The target is autophagy-related protein 8.

Target sequence: MRSKFKDEHPFEKRRAEAERIRKKYDDRVPVICEKVEKSDIPVIDKKKYLVPADLTVGQFVYVIRKRIKLSSERAIFIFVDDVLPPTAALMSSIYEEHKDEDGFLYVTYSGENTFGDLEQYRLE

Starting minibinder sequence: MDLVFDFLTKYLPDDDEGPGNPFMIDYLLKKLSPEGIKEAENEVKEGKSPEEVMAKIIEILKRQQ

The predicted pose of the binder on its target:
Amino acid sequence: MRSKFKDEHPFEKRRAEAERIRKKYDDRVPVICEKVEKSDIPVIDKKKYLVPADLTVGQFVYVIRKRIKLSSERAIFIFVDDVLPPTAALMSSIYEEHKDEDGFLYVTYSGENTFGDLEQYRLE
Amino acid sequence: MDLVFDFLTKYLPDDDEGPGNPFMIDYLLKKLSPEGIKEAENEVKEGKSPEEVMAKIIEILKRQQ
């Protein structure tokens, strides 16, 4: 799946911004959070967030749910590198393992428990 | 209860680096004791500004240390 943030911002600018954030704040990690294109859940306008290093994945999901105002009966799933991270993991641990070359951690959210874009296997 | 979270995120700017960052707000609120949460809730109910409520939260967290 292609990131809109990467499409809108050149690599050198993304790297400079992530570097600035990491240098300025040692207790936070820079995260890009985007909706899976085919998912039928609300879109958050803002993509870039500074996330406390010791926030858990579960706490991260809670905040995302509140921001998109998803009804309590609807599910939300968070993916990093097309895998569901453990809810008890720290965002800093996810960041160090999965950060992009530009220094941002890319996270997607979906209303479905599927990973990645499966369009490459469709013959339509 | 999410009274304080909803109040702060509604009325503070949604900035990465500012006091309205929702991840920072949630992070701070989750560190409050039950008594600290009740204090913050009372500030909201008394009509304090978002800035005053944040200042109270910081004060409460310093006392808990």

All structures and binding effects described here are computed, not measured.

## Candidate 1

The binder's Phe5 touches target Lys66, Pro22 meets target Val63 and Arg67, Phe23 fills a hydrophobic pocket, and Met24 rests on target Arg28 and Pro52. What does Phe5Glu/Pro22Asp/Phe23Tyr/Met24Asp do?

It comes out far behind in the prediction, with no reliable placement on the target. Burying new charges may be too costly. The starting sequence remains the working design.

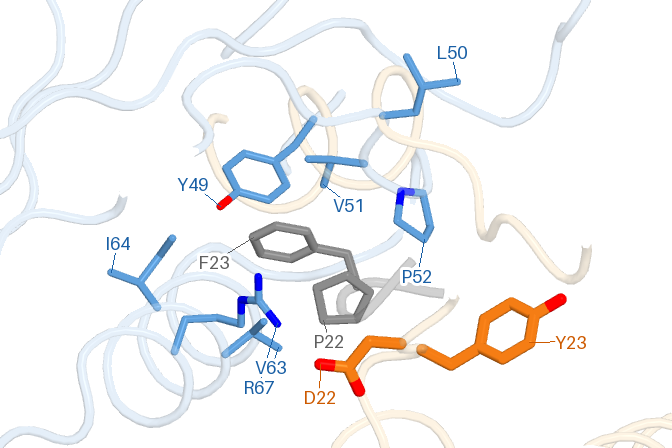
Phe23Tyr/Pro22Asp overlaid on the earlier pose, with old side chains gray, new ones orange, and target residues, including Tyr49, Val63 and Arg67, blue. These views use one predicted model apiece and draw its polar contacts as dashes; the text goes by what most predictions agree on, which may be fewer bonds.

## Candidate 2

Binder Glu17 pairs with target Arg20 and Lys24 and hydrogen-bonds to Tyr25, while binder Asp26 touches target Tyr62 and Val63. Does Glu17Ile/Asp26Ser help?

Predicted affinity is about the same, so neither mutation is kept. Ile17 lies against target Tyr25 and Leu50, and Ser26 makes a backbone hydrogen bond with target Gln59. New packing may offset the lost salt bridges.

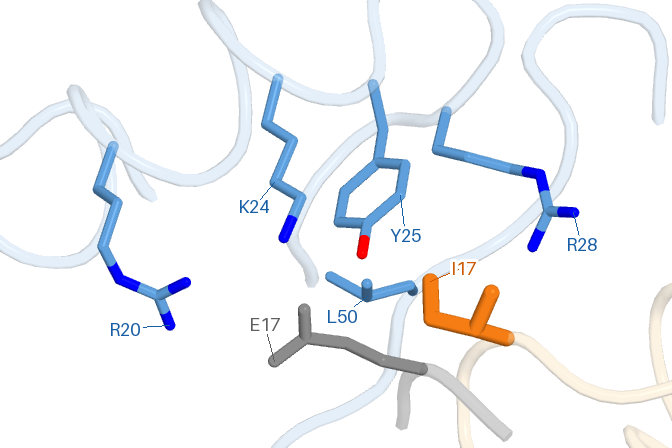
Glu17Ile beside target Arg20, Lys24, Tyr25 and Leu50.

## Candidate 3

Target Tyr49, Val51, Leu55, Phe60, Val63 and Ile64 surround binder Phe23, one helical turn from Asp26. How does Phe23Ile/Asp26Asn fare?

The calculation strongly disfavors it and leaves its position uncertain. A shorter, branched isoleucine probably fills the pocket poorly, though Asp26Asn may contribute.

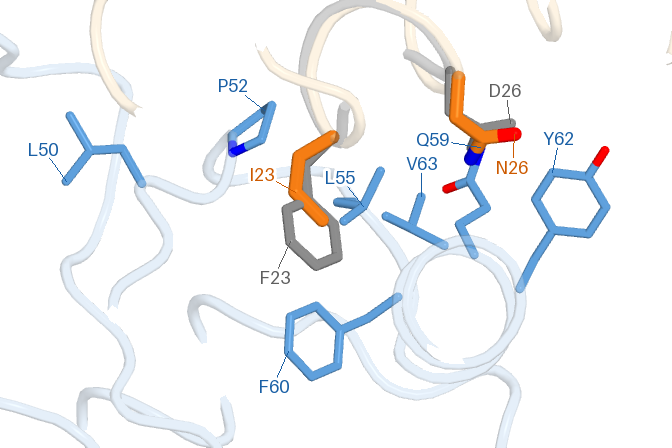
Phe23Ile/Asp26Asn near target Leu55, Phe60, Tyr62 and Val63.

## Candidate 4

Binder Phe5 leans on target Lys66, and loop residue Asn21 hydrogen-bonds to the backbone of target Leu50. What follows from Phe5Tyr/Asn21Ser?

The pair is expected to reduce affinity greatly, and no dependable complex emerges. Serine may be too short to reach the target's strand.

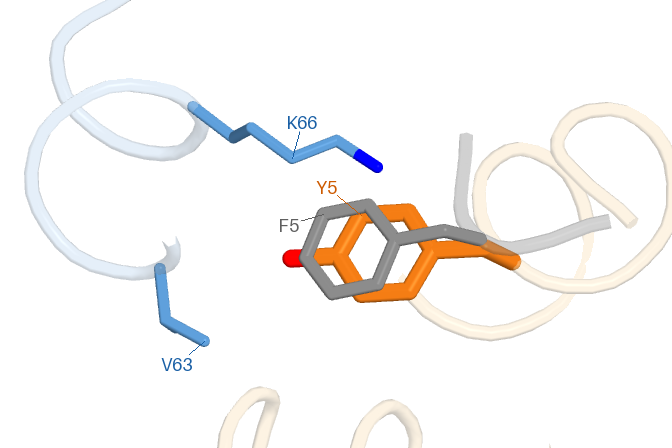
Phe5Tyr beside target Val63 and Lys66.

## Candidate 5

What about Asp6Pro/Phe23Tyr, which changes a salt-bridge partner of target Lys66 and the ring in the pocket?

This candidate falls far behind in the prediction, its contacts unresolved. Proline could disturb the first helix, and tyrosine could bury an unpaired hydroxyl.

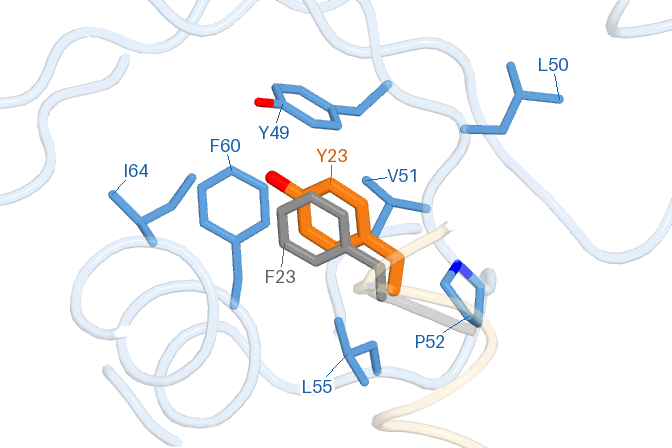
Phe23Tyr overlaid on the earlier pose, among target Tyr49, Val51, Phe60 and Ile64.

## Candidate 6

Binder Glu17 reaches target Arg20 and Lys24, Tyr27 hydrogen-bonds to target Asp54, and Ala40 has no stable target contact. Is Glu17Asp/Tyr27Phe/Ala40Ile an improvement?

No, the calculation disfavors it, and its placement is uncertain. The shorter acid might reach its partners less easily, but the three effects cannot be separated.

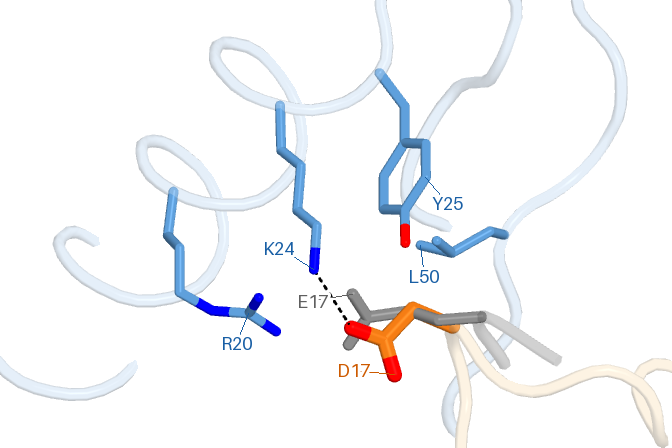
Glu17Asp near target Arg20, Lys24 and Tyr25.

## Candidate 7

Glu17Met/Met24Phe replaces that same loop acid and the methionine against target Arg28 and Pro52. How does the prediction respond?

Expected affinity drops sharply, with no convincing bound arrangement. Since position 17 tolerates isoleucine in candidate 2, the rigid ring at 24 is the likelier problem.

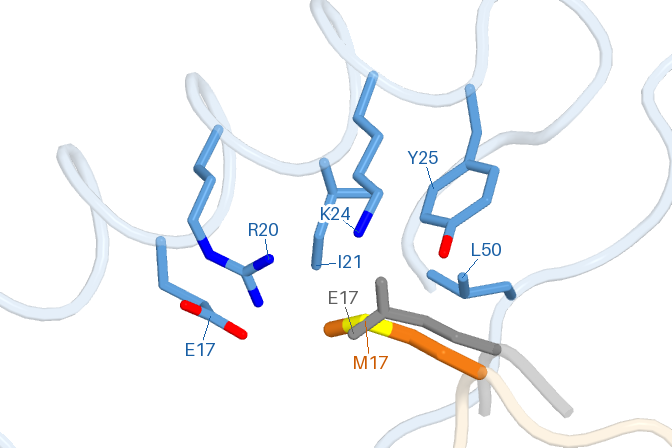
Glu17Met near target Arg20, Ile21, Lys24 and Tyr25.

## Candidate 8

Binder Asp2 engages target Tyr62 and Lys66, while Asp14 touches target Lys46 and pairs with Arg67. Where does Asp2Gln/Asp14Glu land?

It comes out behind in the prediction. Glu14 keeps both partners and adds a hydrogen bond to target Tyr49, but Gln2 makes only a hydrogen bond to target Lys66. Losing the salt bridge there may outweigh the gain.

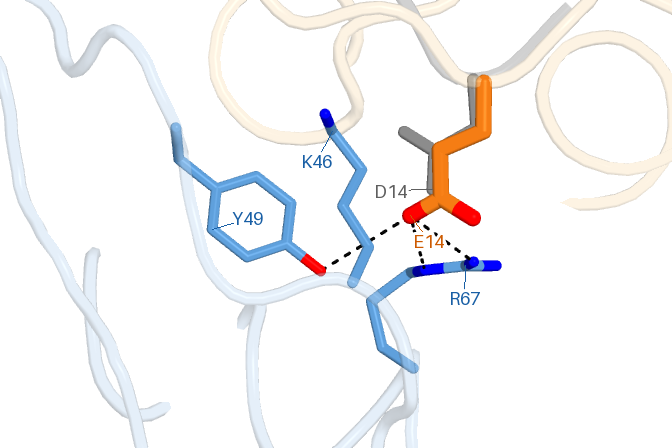
Asp14Glu with target Lys46, Tyr49 and Arg67.

## Candidate 9

Binder Tyr27 covers target Pro52, Asp54 and Leu55, whereas Pro34 and Ala40, in the third helix, lack steady target contacts. What does Tyr27Phe/Pro34Glu/Ala40Leu change?

The prediction is about level, and the working design stands. Phe27 retains the packing without the hydrogen bond, suggesting that the hydroxyl is dispensable.

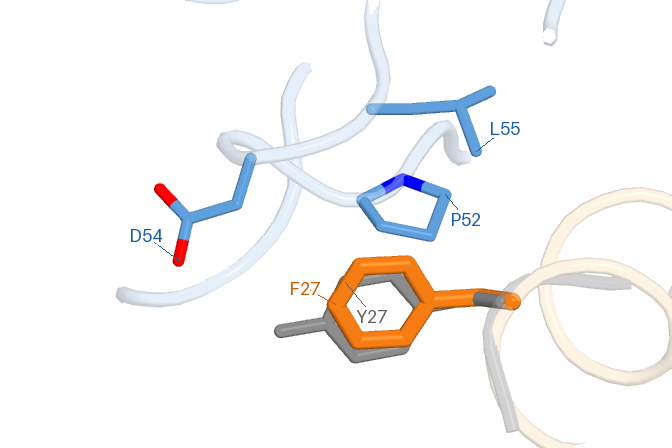
Tyr27Phe against target Pro52, Asp54 and Leu55.

## Candidate 10

Glu17Ser/Asn21Asp alters the loop's links to target Arg20, Lys24 and the Leu50 backbone. Does moving the charge matter?

It is strongly disfavored by the calculation, which settles on no clear pose. Aspartate lacks asparagine's side-chain hydrogen-bond donor, a plausible cause.

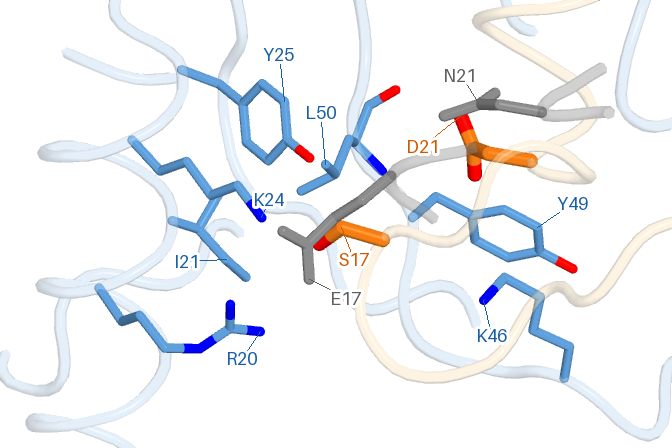
Glu17Ser/Asn21Asp near target Arg20, Lys24 and Leu50.

## Candidate 11

Binder Asp2 pairs with target Lys66, Pro22 meets target Val63 and Arg67, Tyr27 covers target Pro52 and Leu55, and Lys30 grazes target Gln59 and Tyr62. How does Asp2Ala/Pro22Val/Tyr27Arg/Lys30Leu compare?

It is expected to reduce affinity. Val22 keeps proline's contacts, and Arg27 pairs with target Asp54 but leaves Leu55. Ala2 and Leu30 find no steady partner, and binder Asp6 and Asp16 each lose a salt bridge. These scattered losses probably exceed the gains.

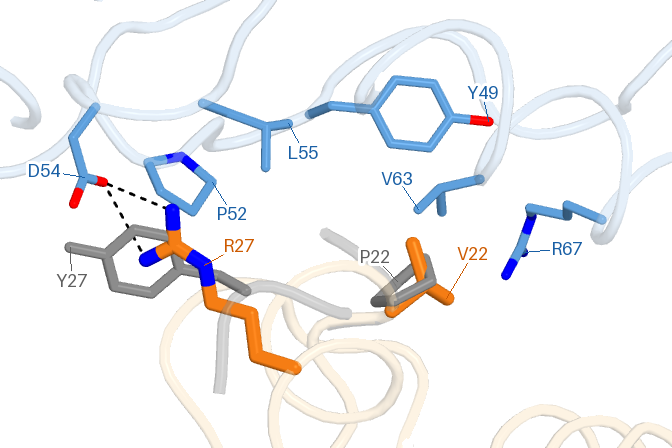
Tyr27Arg/Pro22Val with target Pro52, Asp54, Val63 and Arg67.

## Candidate 12

What happens when Glu17Gln/Asn21Leu replaces the acid facing target Arg20 and Lys24 and the amide bonded to target Leu50?

The candidate trails far behind in the prediction and cannot be placed reliably. Leucine's side chain cannot hydrogen-bond, which may unfasten the loop.

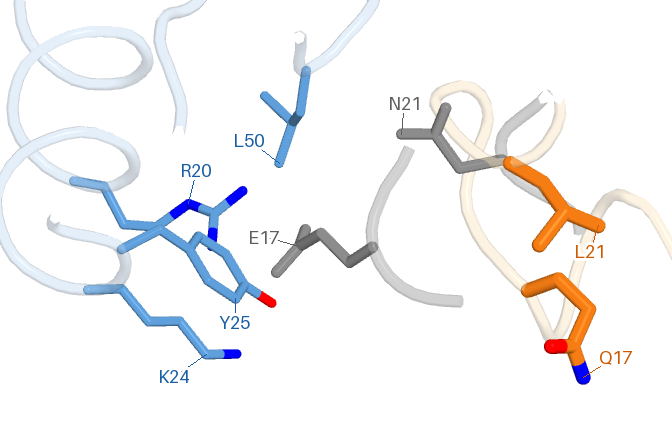
Glu17Gln/Asn21Leu overlaid on the earlier pose, near target Arg20, Lys24 and Leu50.

## Candidate 13

Binder Phe5 touches target Lys66, Asp14 pairs with target Arg67, and Lys30 brushes target Gln59. What comes of Phe5Ser/Asp14Pro/Lys30Leu?

Expected affinity hardly moves, so the starting sequence stays. Pro14 gives up the salt bridge, but Ser5 hydrogen-bonds to target Lys66 and Leu30 settles against target Gln59, perhaps compensating.

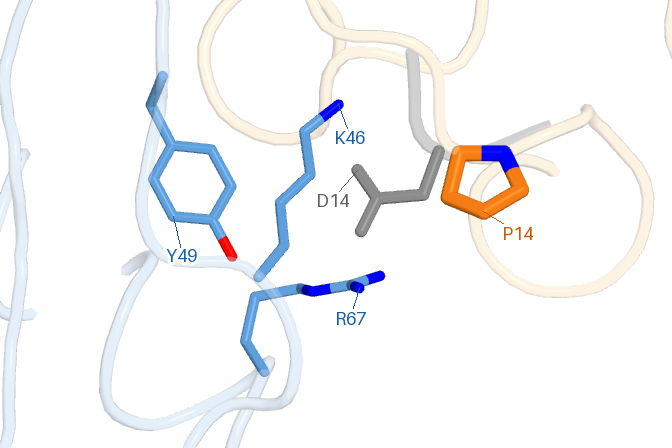
Asp14Pro near target Lys46, Tyr49 and Arg67.

## Candidate 14

Binder Asp16 bridges target Lys46 and Lys48, while Lys30 only skims target Gln59 and Tyr62. Does Asp16Glu/Lys30Phe make a difference?

It comes out ahead in the prediction and becomes the working design. Glu16 keeps both salt bridges and adds packing against target Lys46 and Tyr49, despite approaching the like-charged target Glu17. Phe30 rests on target Gln59. Longer reach, a broader nonpolar surface or both could explain the gain.

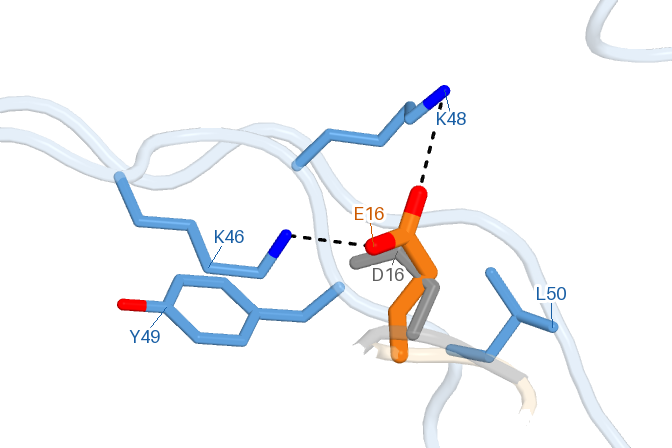
Asp16Glu among target Lys46, Lys48, Tyr49 and Leu50.

## Candidate 15

Binder Phe5 now touches target Tyr62, Val63 and Lys66, while binder Phe7, Ile57 and Ile60 make no lasting target contact. How does Phe5Tyr/Phe7Tyr/Ile57Leu/Ile60Val fare?

The calculation favors it, and all four mutations carry forward. Tyr5 touches only target Lys66, binder Asp26 gains a salt bridge to that lysine, and Phe30 reaches target Leu55. Other contacts vanish, so the interface offers no clear explanation. Tolerance of Tyr5 here does cast suspicion on Asn21Ser in candidate 4.

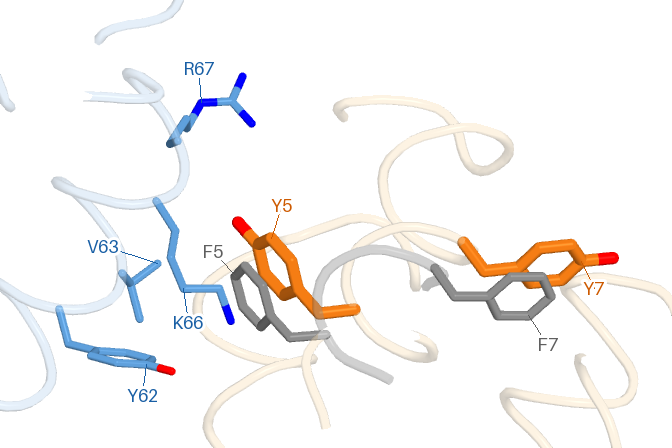
Phe5Tyr/Phe7Tyr with target Tyr62, Val63 and Lys66.

## Candidate 16

Binder Pro22 now meets target Tyr49 and Arg67, Phe23 occupies the pocket, and Tyr27 covers target Pro52, Asp54 and Leu55. What does Pro22Ile/Phe23Trp/Tyr27Lys do?

A large loss of affinity is expected, with no trustworthy pose. Tryptophan may overfill the pocket, and lysine removes a flat packing surface.

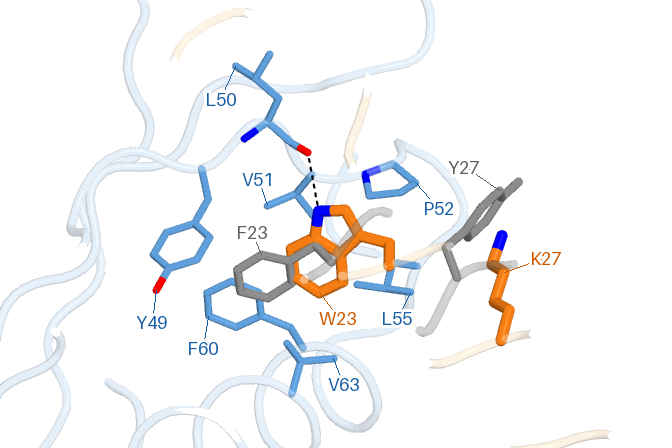
Phe23Trp/Tyr27Lys near target Tyr49, Pro52, Leu55 and Phe60.

## Candidate 17

Tyr5Trp/Asp14Phe/Asn21Gly replaces the binder's partners for target Lys66, Arg67 and Leu50, respectively. Which way does the calculation go?

It heavily disfavors the candidate and leaves the contacts undefined. Glycine removes the side-chain link to the strand and may loosen the loop, though the new rings could also interfere.

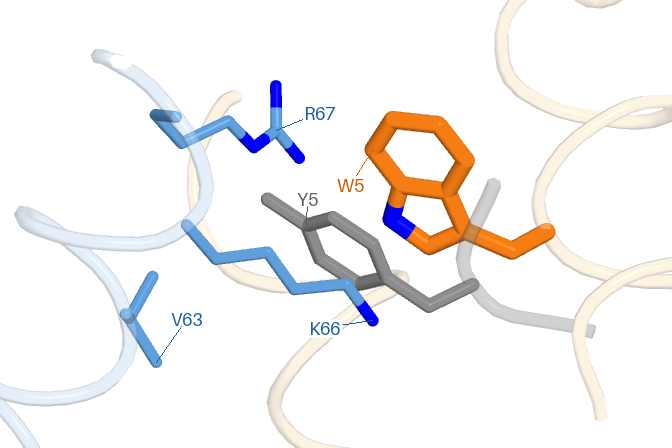
Tyr5Trp near target Val63, Lys66 and Arg67.

## Candidate 18

Binder Asp26 touches target Val63 and pairs with Lys66, while binder Pro34 and Ala40 have no regular target partners. What is the effect of Asp26Ala/Pro34Lys/Ala40Leu?

It is expected to enhance affinity and becomes the working design. Ala26 only grazes target Tyr62 and Val63, and Lys34 and Leu40 stay off the interface. Binder Met1, Asp2 and Tyr5 gain contacts with target Tyr62, while binder Glu16 loses some packing. Removing an acid from a largely nonpolar patch may help, as may changes within the third helix.

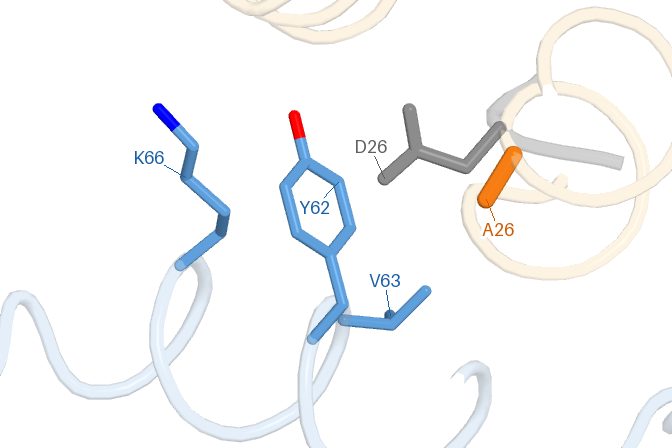
Asp26Ala beside target Tyr62, Val63 and Lys66.

## The resulting design

Candidate 18 is the best overall, far ahead of the start in the prediction. It carries Phe5Tyr/Phe7Tyr/Asp16Glu/Asp26Ala/Lys30Phe/Pro34Lys/Ala40Leu/Ile57Leu/Ile60Val.

Final sequence: MDLVYDYLTKYLPDDEEGPGNPFMIAYLLFKLSKEGIKELENEVKEGKSPEEVMAKLIEVLKRQQ

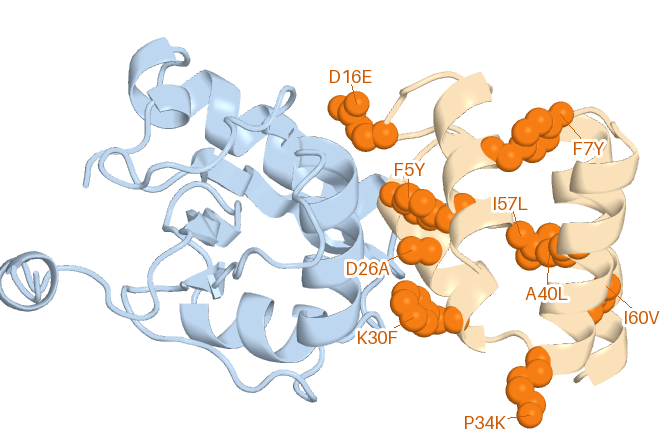
The final complex, with the target pale blue, the binder pale orange and the mutated side chains as orange spheres.

## What this target wants

The predictions favor phenylalanine at binder position 23, in the hydrophobic pocket, and asparagine at 21, bonded to the target's Leu50 backbone. Every candidate replacing either falls far behind, although each also carries other mutations. Binder Pro22, Met24 and an aromatic ring at 27 supply the surrounding packing.

Around this core, the favored design sets acids against basic residues: Asp2 and Asp6 at target Lys66, Asp14 at target Arg67, Glu16 at target Lys46 and Lys48, and Glu17 at target Arg20 and Lys24. The acids at 14 and 17 appear replaceable, whereas both candidates lacking Asp2 come out behind. A small residue at 26 and an aromatic one at 30 belong to favored combinations, though neither is tested alone.

The calculations argue against resizing Phe23 or giving it a hydroxyl, removing the Asn21 amide, and loading the binder's nonpolar face with charges.